Designing a minibinder for prostamide/prostaglandin F synthase

The target is prostamide/prostaglandin F synthase from an insect of the Endopterygota, and the sequence used here may be just one domain of it.

Target sequence: MDISKIAKTTLKNIKTGDTITMESLWADKTAVVIFFRRWGCMFCRVWAKEISEISDEIEANGARLVGIGVDSVGAKEFVEGNFFKGDLYISEEQKIYNDLGFKRFNIVSILTSLLWKESREAVSKGRALGVGGDMKGDGLQNGGALVVQKGGKVLFEFKQDGPAEQVPNSKFLEILKAQNAKN

Starting binder, 69 residues: GERDRRIDRLFTIVIREIKKIEEEDPDEDEREDVEYLARIAVRVVADAFGIPYDEAYRRFIEVYREENQ

Here is the predicted structure of the unmutated complex.
């Protein structure tokens, strides 16, 4: 993946309102970037909590954890729920998601994927974790993840095919440790 | 009308997936999870067609009952 298309795209910090460019996320260190579907999505809140369990290990490996959302709908509730330990940004437009090739559901595909076993398992987990959720916002946008080495080299990319898909924490740690061994 | 037929077809897709799950004799927690996901599906359809959630949900239940006869 060539991320030069998105390097200059602006992000808005949810808490401060400050704007940055995408490339600043990996200017001084490697970035683990999670692209959430929708702030009120139970599946996103489950992923946010799970990846945050390794936030200290990510930092110990010289990287930062960052979350991006497609808009501001539900962002306040997400922040107040303390689901995610990394910095949180919104893309004011869906351009970043489109340029990275993150999928949008057509209506048939979202309806069928909601009933997938992985979706049902994620609901069960979200109920156990008490993460809640709501129905507000853009329900058709999928997300993904990137690991981008300091300077902009993409080490890993993931694009969701279903609303509940995630990357296992061990995969992120494997990538970061491999990077450090080669440096 | 035509909009209603399109809505019913989409709900039929969801209901057929639910029936596949029901054939596996799910426990109470699994049924609760499916119900939650069905409500999300109804919201997606309601938003796509610009109709109130309660109207979409009532229609979903009607289609559900017809598919079970």
């Amino acid at each position: 993946m060539d991320i030069s298309k998105i390097a200059k795209t602006t992000l808005k910090n949810i808490k401060t309102g400050d704007t940055i460019t995408m490339e600043s996320l990996w200017a001084d260190k490697t970035a683990v970037v999670i692209f959430f579907r929708r702030w009120g999505c139970m599946f996103c809140r489950v992923w946010a909590k799970e990846i945050s369990e390794i936030s200290d290990e990510i930092e110990a490996n010289g990287a930062r954890l960052v979350g991006i959302g497609v808009d501001s709908v539900g962002a306040k509730e997400f922040v107040e729920g303390n689901f995610f330990k990394g910095d949180l940004y919104i893309s004011e437009e869906q351009k970043i998601y489109n340029d990275l090739g993150f999928k949008r559901f057509n209506i048939v595909s979202i309806l069928t994927s909601l009933l997938w076993k992985e979706s049902r398992e994620a609901v069960s987990k979200g109920r156990a974790l008490g993460v809640g959720g709501d129905m507000k916002g853009d329900g058709l946008q999928n997300g993904g993840a990137l690991v981008v080495q300091k300077g902009g080299k993409v080490l890993f990319e993931f694009k969701q095919d279903g609303p509940a898909e995630q990357v296992p924490n061990s995969k992120f740690l494997e990538i970061l440790k491999a990077q450090n061994a080669k440096n | 009308g035509e909009r209603d037929r399109r809505i019913d077809r989409l709900f039929t897709i969801v209901i057929r997936e639910i029936k596949k799950i029901e054939e596996e004799d799910p426990d109470e927690d699994e049924r609760e999870d499916v119900e939650y996901l069905a409500r999300i599906a109804v919201r997606v359809v309601a938003d796509a067609f610009g109709i109130p959630y309660d109207e979409a949900y009532r229609r979903f239940i009607e289609v559900y009952r017809e598919e079970n006869q």

The site is mostly helical. Target residues I107, V108, I110, L111, L114 and L115 form a hydrophobic surface, while S119, R120, S124 and R127 form a polar, positively charged region around V123. The target also contributes M42 and F43, and the loop residues M135, G139 and L140. The binder faces this site with its helices 1 and 2.

All the effects described here are computed by evaluating the interfaces of predicted structures, so neither structures nor outcomes are measured. Each variant is compared with the parent, the best design so far, and its mutations are carried forward only if it ranks higher.

1. I21M, in helix 1, is predicted to diminish binding. The methionine lies against target R120, as the isoleucine does in the parent, so the contacts do not explain the loss. A more flexible side chain may simply cost more to hold in place.

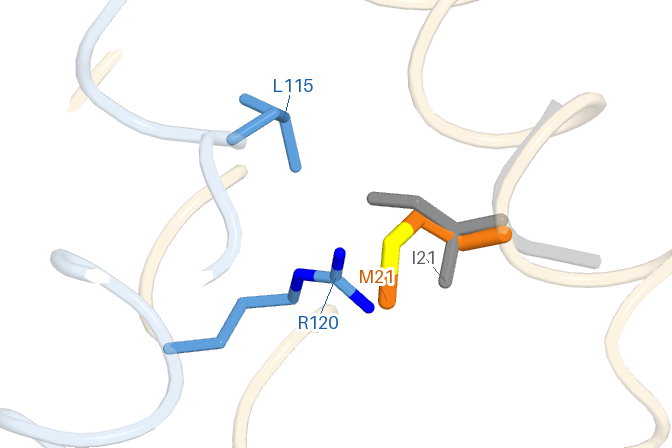
Binder mutation I21M is shown with the old side chain in gray, the new one in orange, and target L115 and R120 in blue. Here and below, any dashes link polar atoms that lie close in one sampled model; the description keeps to bonds found in a majority of the models.

2. L10I in helix 1, together with I40A in helix 2, ranks lower. Binder position 10 keeps target I107 but loses L111, and position 40 keeps target M135 but loses L114. Binder L37 and V45 also part from target F43 and L111, respectively, although binder Y36 picks up M135. Thinner hydrophobic packing is a plausible cause, but neither mutation can be blamed alone.

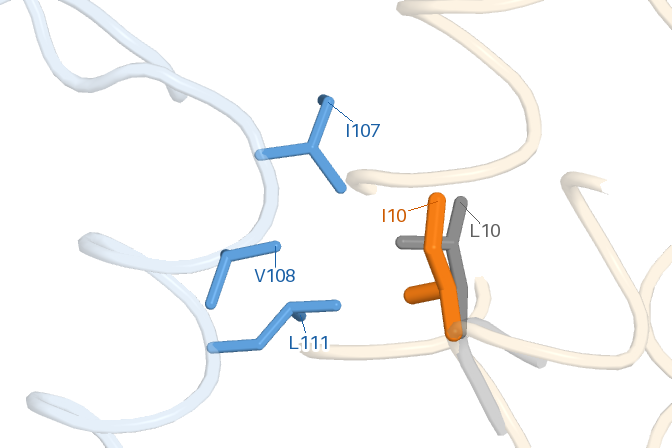
Binder mutation L10I is shown beside target I107, V108 and L111.

3. V34N, in helix 2, gives a large predicted loss. The valine only grazes target L115 and R120, and the asparagine grazes R120 alone. Elsewhere the interface shifts: binder I13 loses target V108 and binder L37 loses target F43 and S119, while binder I40, R43 and V44 gain contacts. Asparagine is polar and a poor helix former, so it may disturb how the helices sit.

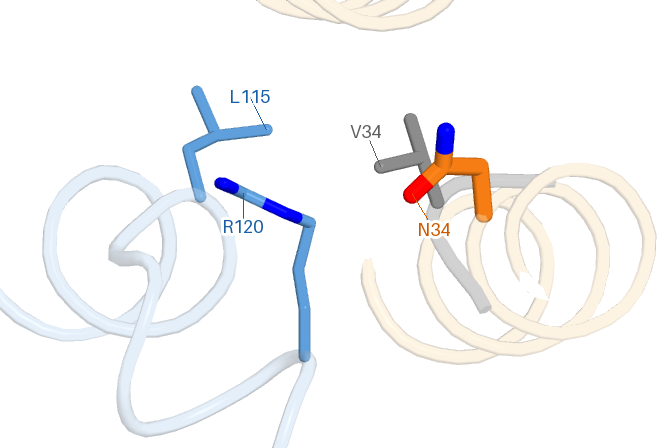
Binder mutation V34N appears with target L115 and R120.

4. I40V, in helix 2, leaves predicted affinity about the same, and the parent stays. Valine, shorter by one carbon, still meets target L114 but no longer reaches M135. That contact with the methionine seems dispensable here.

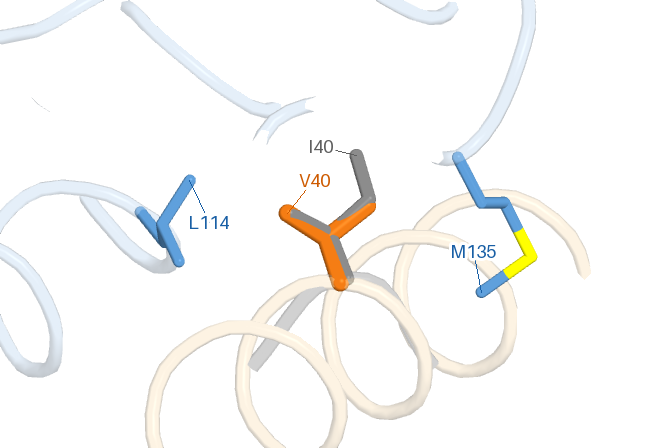
Target L114 and M135 are drawn around binder mutation I40V.

5. With L37F, in helix 2, the binder is predicted to bind far more weakly. The parent's leucine nestles among target F43, L114, S119, R120 and V123. The variant cannot be placed reliably on the target, so its contacts are unknown. A rigid aromatic ring may be too bulky for this pocket.

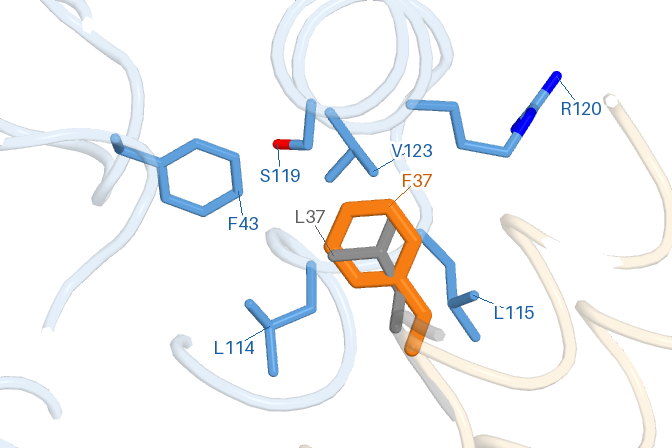
Binder mutation L37F is shown among target F43, L114, L115, S119, R120 and V123.

6. D33F and R39H, both in helix 2, rank far lower. In the parent, D33 rests against target V123 and S124 and forms a salt bridge with R127, while binder R39 only brushes target M135. No dependable binding position emerges for the variant. Placing a nonpolar ring at the polar end of the site is a likely problem, though R39H may contribute.

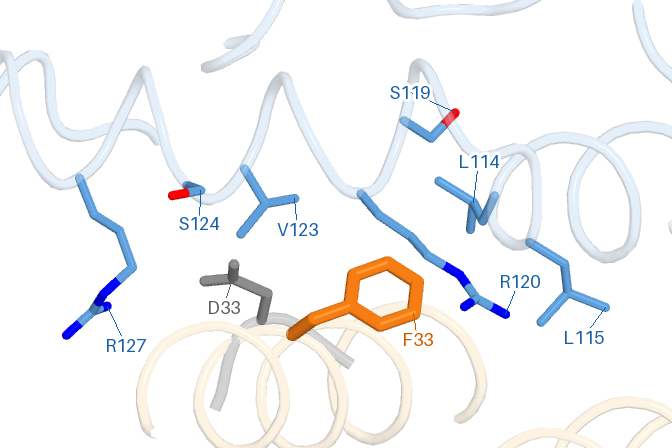
Binder mutation D33F is shown with nearby target residues, including R120, V123, S124 and R127.

7. Predicted affinity decreases sharply with I21S in helix 1 and V45S in helix 2. The parent's I21 touches target R120, and its V45 touches target L111. The variant's placement is too uncertain to read contacts from. Small polar serines probably remove hydrophobic support from the interface or from the binder's own fold.

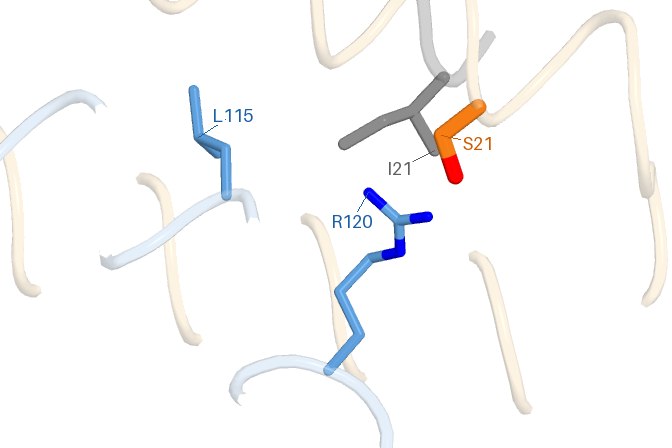
Binder mutation I21S is drawn near target L115 and R120.

8. I13L, in helix 1, ranks about level with the parent and is not kept. Either side chain lies against target V108, which suggests that this contact tolerates a change in branching.

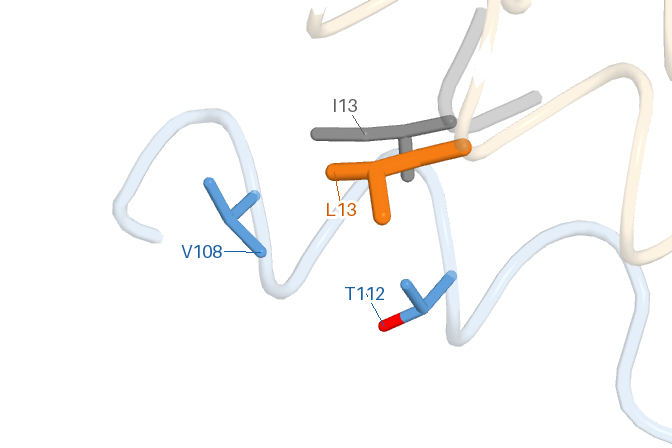
Target V108 and T112 are shown beside binder mutation I13L.

9. A41G and A48S, both in helix 2, leave predicted binding essentially unchanged and are set aside. Before and after, binder position 41 only skims target L111 and L114, and position 48 skims target I107. Binder V44 loses target L111 at no evident net cost. Neither alanine appears to contribute much to the interface.

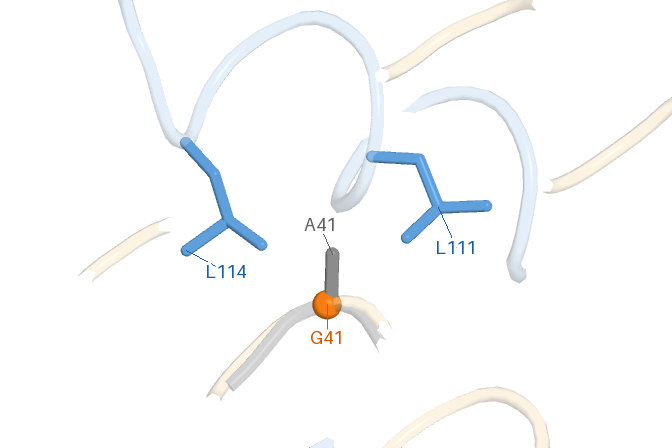
Binder mutation A41G appears with target L111 and L114.

10. L10K and I21L, both in helix 1, produce a predicted loss. Binder K10 keeps target L111 but trades I107 for V108, and binder L21 still meets target R120. New contacts from binder I13 to target L111 and T112, and from binder V44 to target I110, do not compensate. A charge on the hydrophobic surface may be the cost, but the effect of I21L cannot be separated.

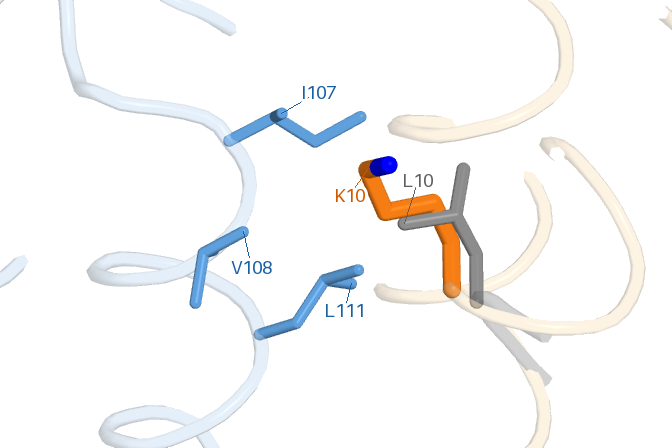
Binder mutation L10K is shown with target I107, V108 and L111.

11. D33N and A41V, both in helix 2, are predicted to boost binding, and this variant becomes the parent. Position 33 gives up its salt bridge, but the asparagine keeps target V123 and hydrogen bonds to target S124, R127 and the backbone of R120. Unlike aspartate, its amide can donate hydrogen bonds as well as accept them. Binder D29 now forms the salt bridge to R127 and a hydrogen bond to S124, and binder V41 settles against target L111, which alanine scarcely reaches. Binder V14 gains target L115, while binder I13, E17 and L37 lose target V108, L115 and F43, respectively. The gain may come from the polar network, the larger side chain at 41, or both.

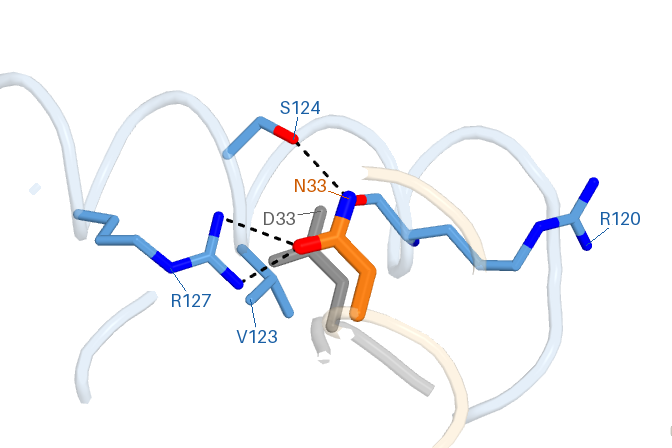
Binder mutation D33N is drawn with target R120, V123, S124 and R127.

12. Predicted affinity increases with V44F, in helix 2, which is carried forward. Valine touches only target L111, whereas phenylalanine reaches target I107, I110 and L111 and the loop residues M135, G139 and L140. The ring appears to fill a hydrophobic space between helix and loop, outweighing the lost contact between binder I40 and target L114.

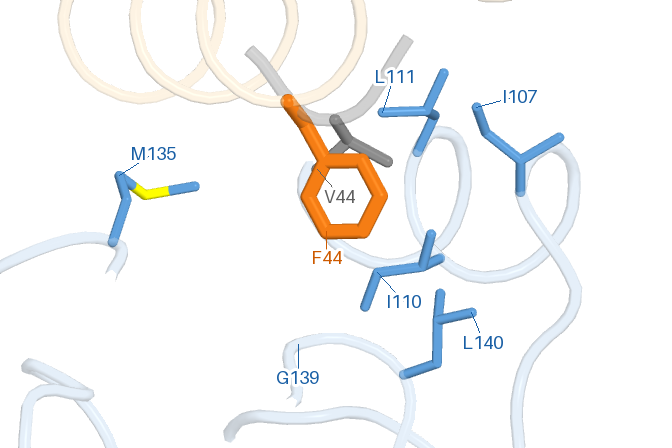
Binder mutation V44F is shown among target I107, I110, L111, M135, G139 and L140.

13. L37R and A48Y, both in helix 2, bring a large predicted loss. The parent's L37 sits among target L114, R120 and V123, but the arginine lies against target L115, with its positive charge close to that of R120. Binder Y48 reaches target I107. Binder N33 loses target V123 and its hydrogen bond to the R120 backbone, and a new salt bridge from binder E28 to R120 does not rescue the variant. A charged residue in the leucine's pocket is the likelier cause, though this pair alone cannot establish it.

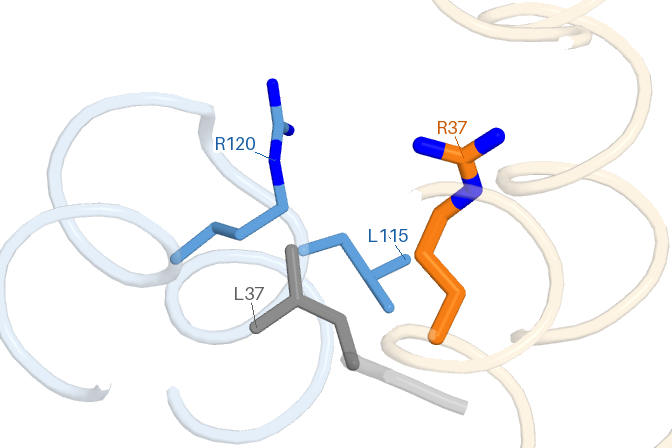
Binder mutation L37R is shown with target L115 and R120, with the old binder laid onto the new pose.

14. R43Q and A48Y, both in helix 2, give a predicted gain, and both join the parent. Glutamine keeps the arginine's contact with target M135, while tyrosine lies against target I107, which alanine hardly reaches. Covering that hydrophobic side chain may help, as may removing a positive charge, but neither mutation is tested alone. The presence of A48Y here points to L37R as the problem in variant 13.

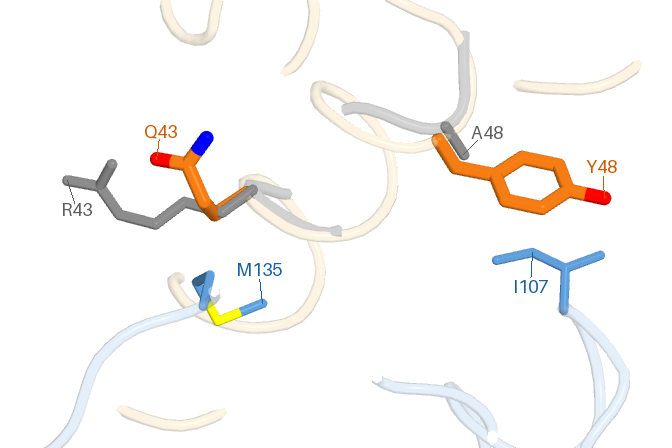
Binder mutations R43Q and A48Y appear with target I107 and M135.

15. L37R with D47H, both in helix 2, is predicted to diminish binding greatly. The arginine keeps the leucine's contacts with target S119, R120 and V123 and hydrogen bonds to the backbone of L114 and L115. Binder H47 touches target M135 and hydrogen bonds to its backbone, where aspartate makes only glancing contact. Among other shifts, binder V14 loses target L115, binder I21 loses target R120, and binder N33 loses its hydrogen bond to target R127. The new hydrogen bonds probably do not repay the cost of taking a charge out of water.

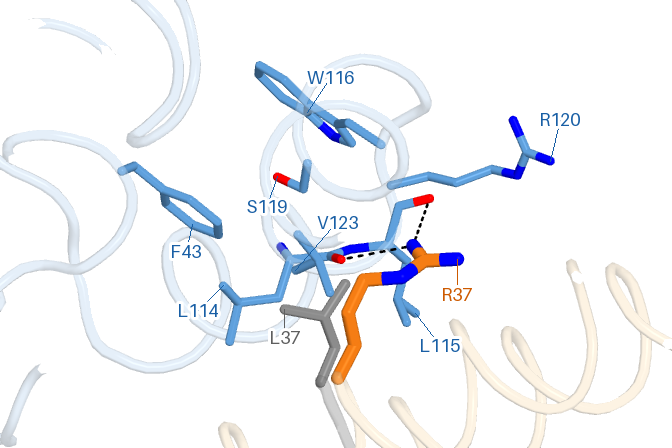
Binder mutation L37R is drawn with surrounding target residues, including L114, L115, S119, R120 and V123.

16. Y36F and L37R, both in helix 2, rank far lower. In the parent, Y36 rests on target M42 and V123, and L37 on target L114, S119, R120 and V123. The prediction gives no trustworthy arrangement for the variant. The result fits the other L37R variants, and the effect of removing the tyrosine hydroxyl remains unknown.

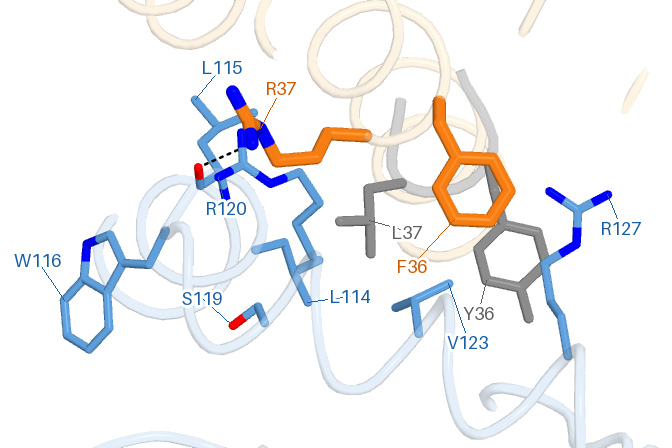
Binder mutations L37R and Y36F are shown with target residues including L114, S119, R120, V123 and R127.

The best design is variant 14, which carries D33N, A41V, R43Q, V44F and A48Y and is predicted to bind far more tightly than the starting binder. In its confidently modelled interface, the salt bridges run from binder E30 to target R120 and from binder E32 to target R127.

Final sequence: GERDRRIDRLFTIVIREIKKIEEEDPDEDERENVEYLARIVVQFVADYFGIPYDEAYRRFIEVYREENQ

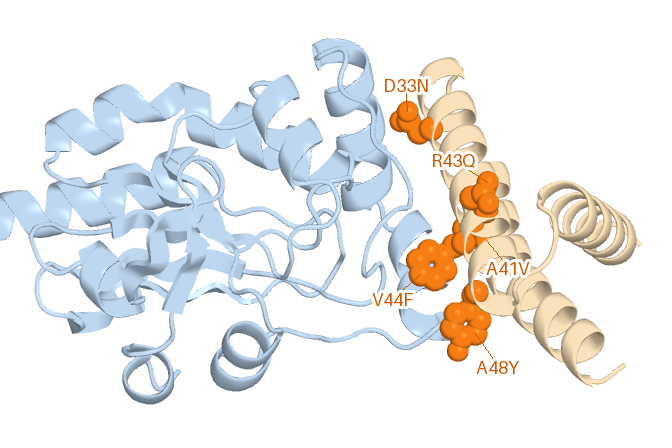
The whole final complex is shown with the target in pale blue, the binder in pale orange, and the side chains that differ from the start as orange spheres.

Against this target, the predictions favor a binder that covers the surface from I107 to L115 with hydrophobic side chains, here binder L10, V14, I18, V41 and V45. Size matters differently from one position to the next. An aromatic ring at binder position 44 spans the target's helix and loop, whereas position 37 favors leucine over phenylalanine. Binder positions 13 and 40 tolerate conservative aliphatic swaps, and isoleucine remains the preferred residue at 21. Binder Y48, tested favorably alongside Q43, extends the coverage of target I107.

At the polar end, the predictions favor a hydrogen-bonding residue at binder position 33, here asparagine introduced together with V41, with acidic neighbors facing target R120 and R127. They disfavor arginine at binder position 37 and asparagine at 34. On the less certain evidence of paired mutations, they also argue against an aromatic ring at 33, lysine at 10, alanine at 40, and serine at 21 and 45.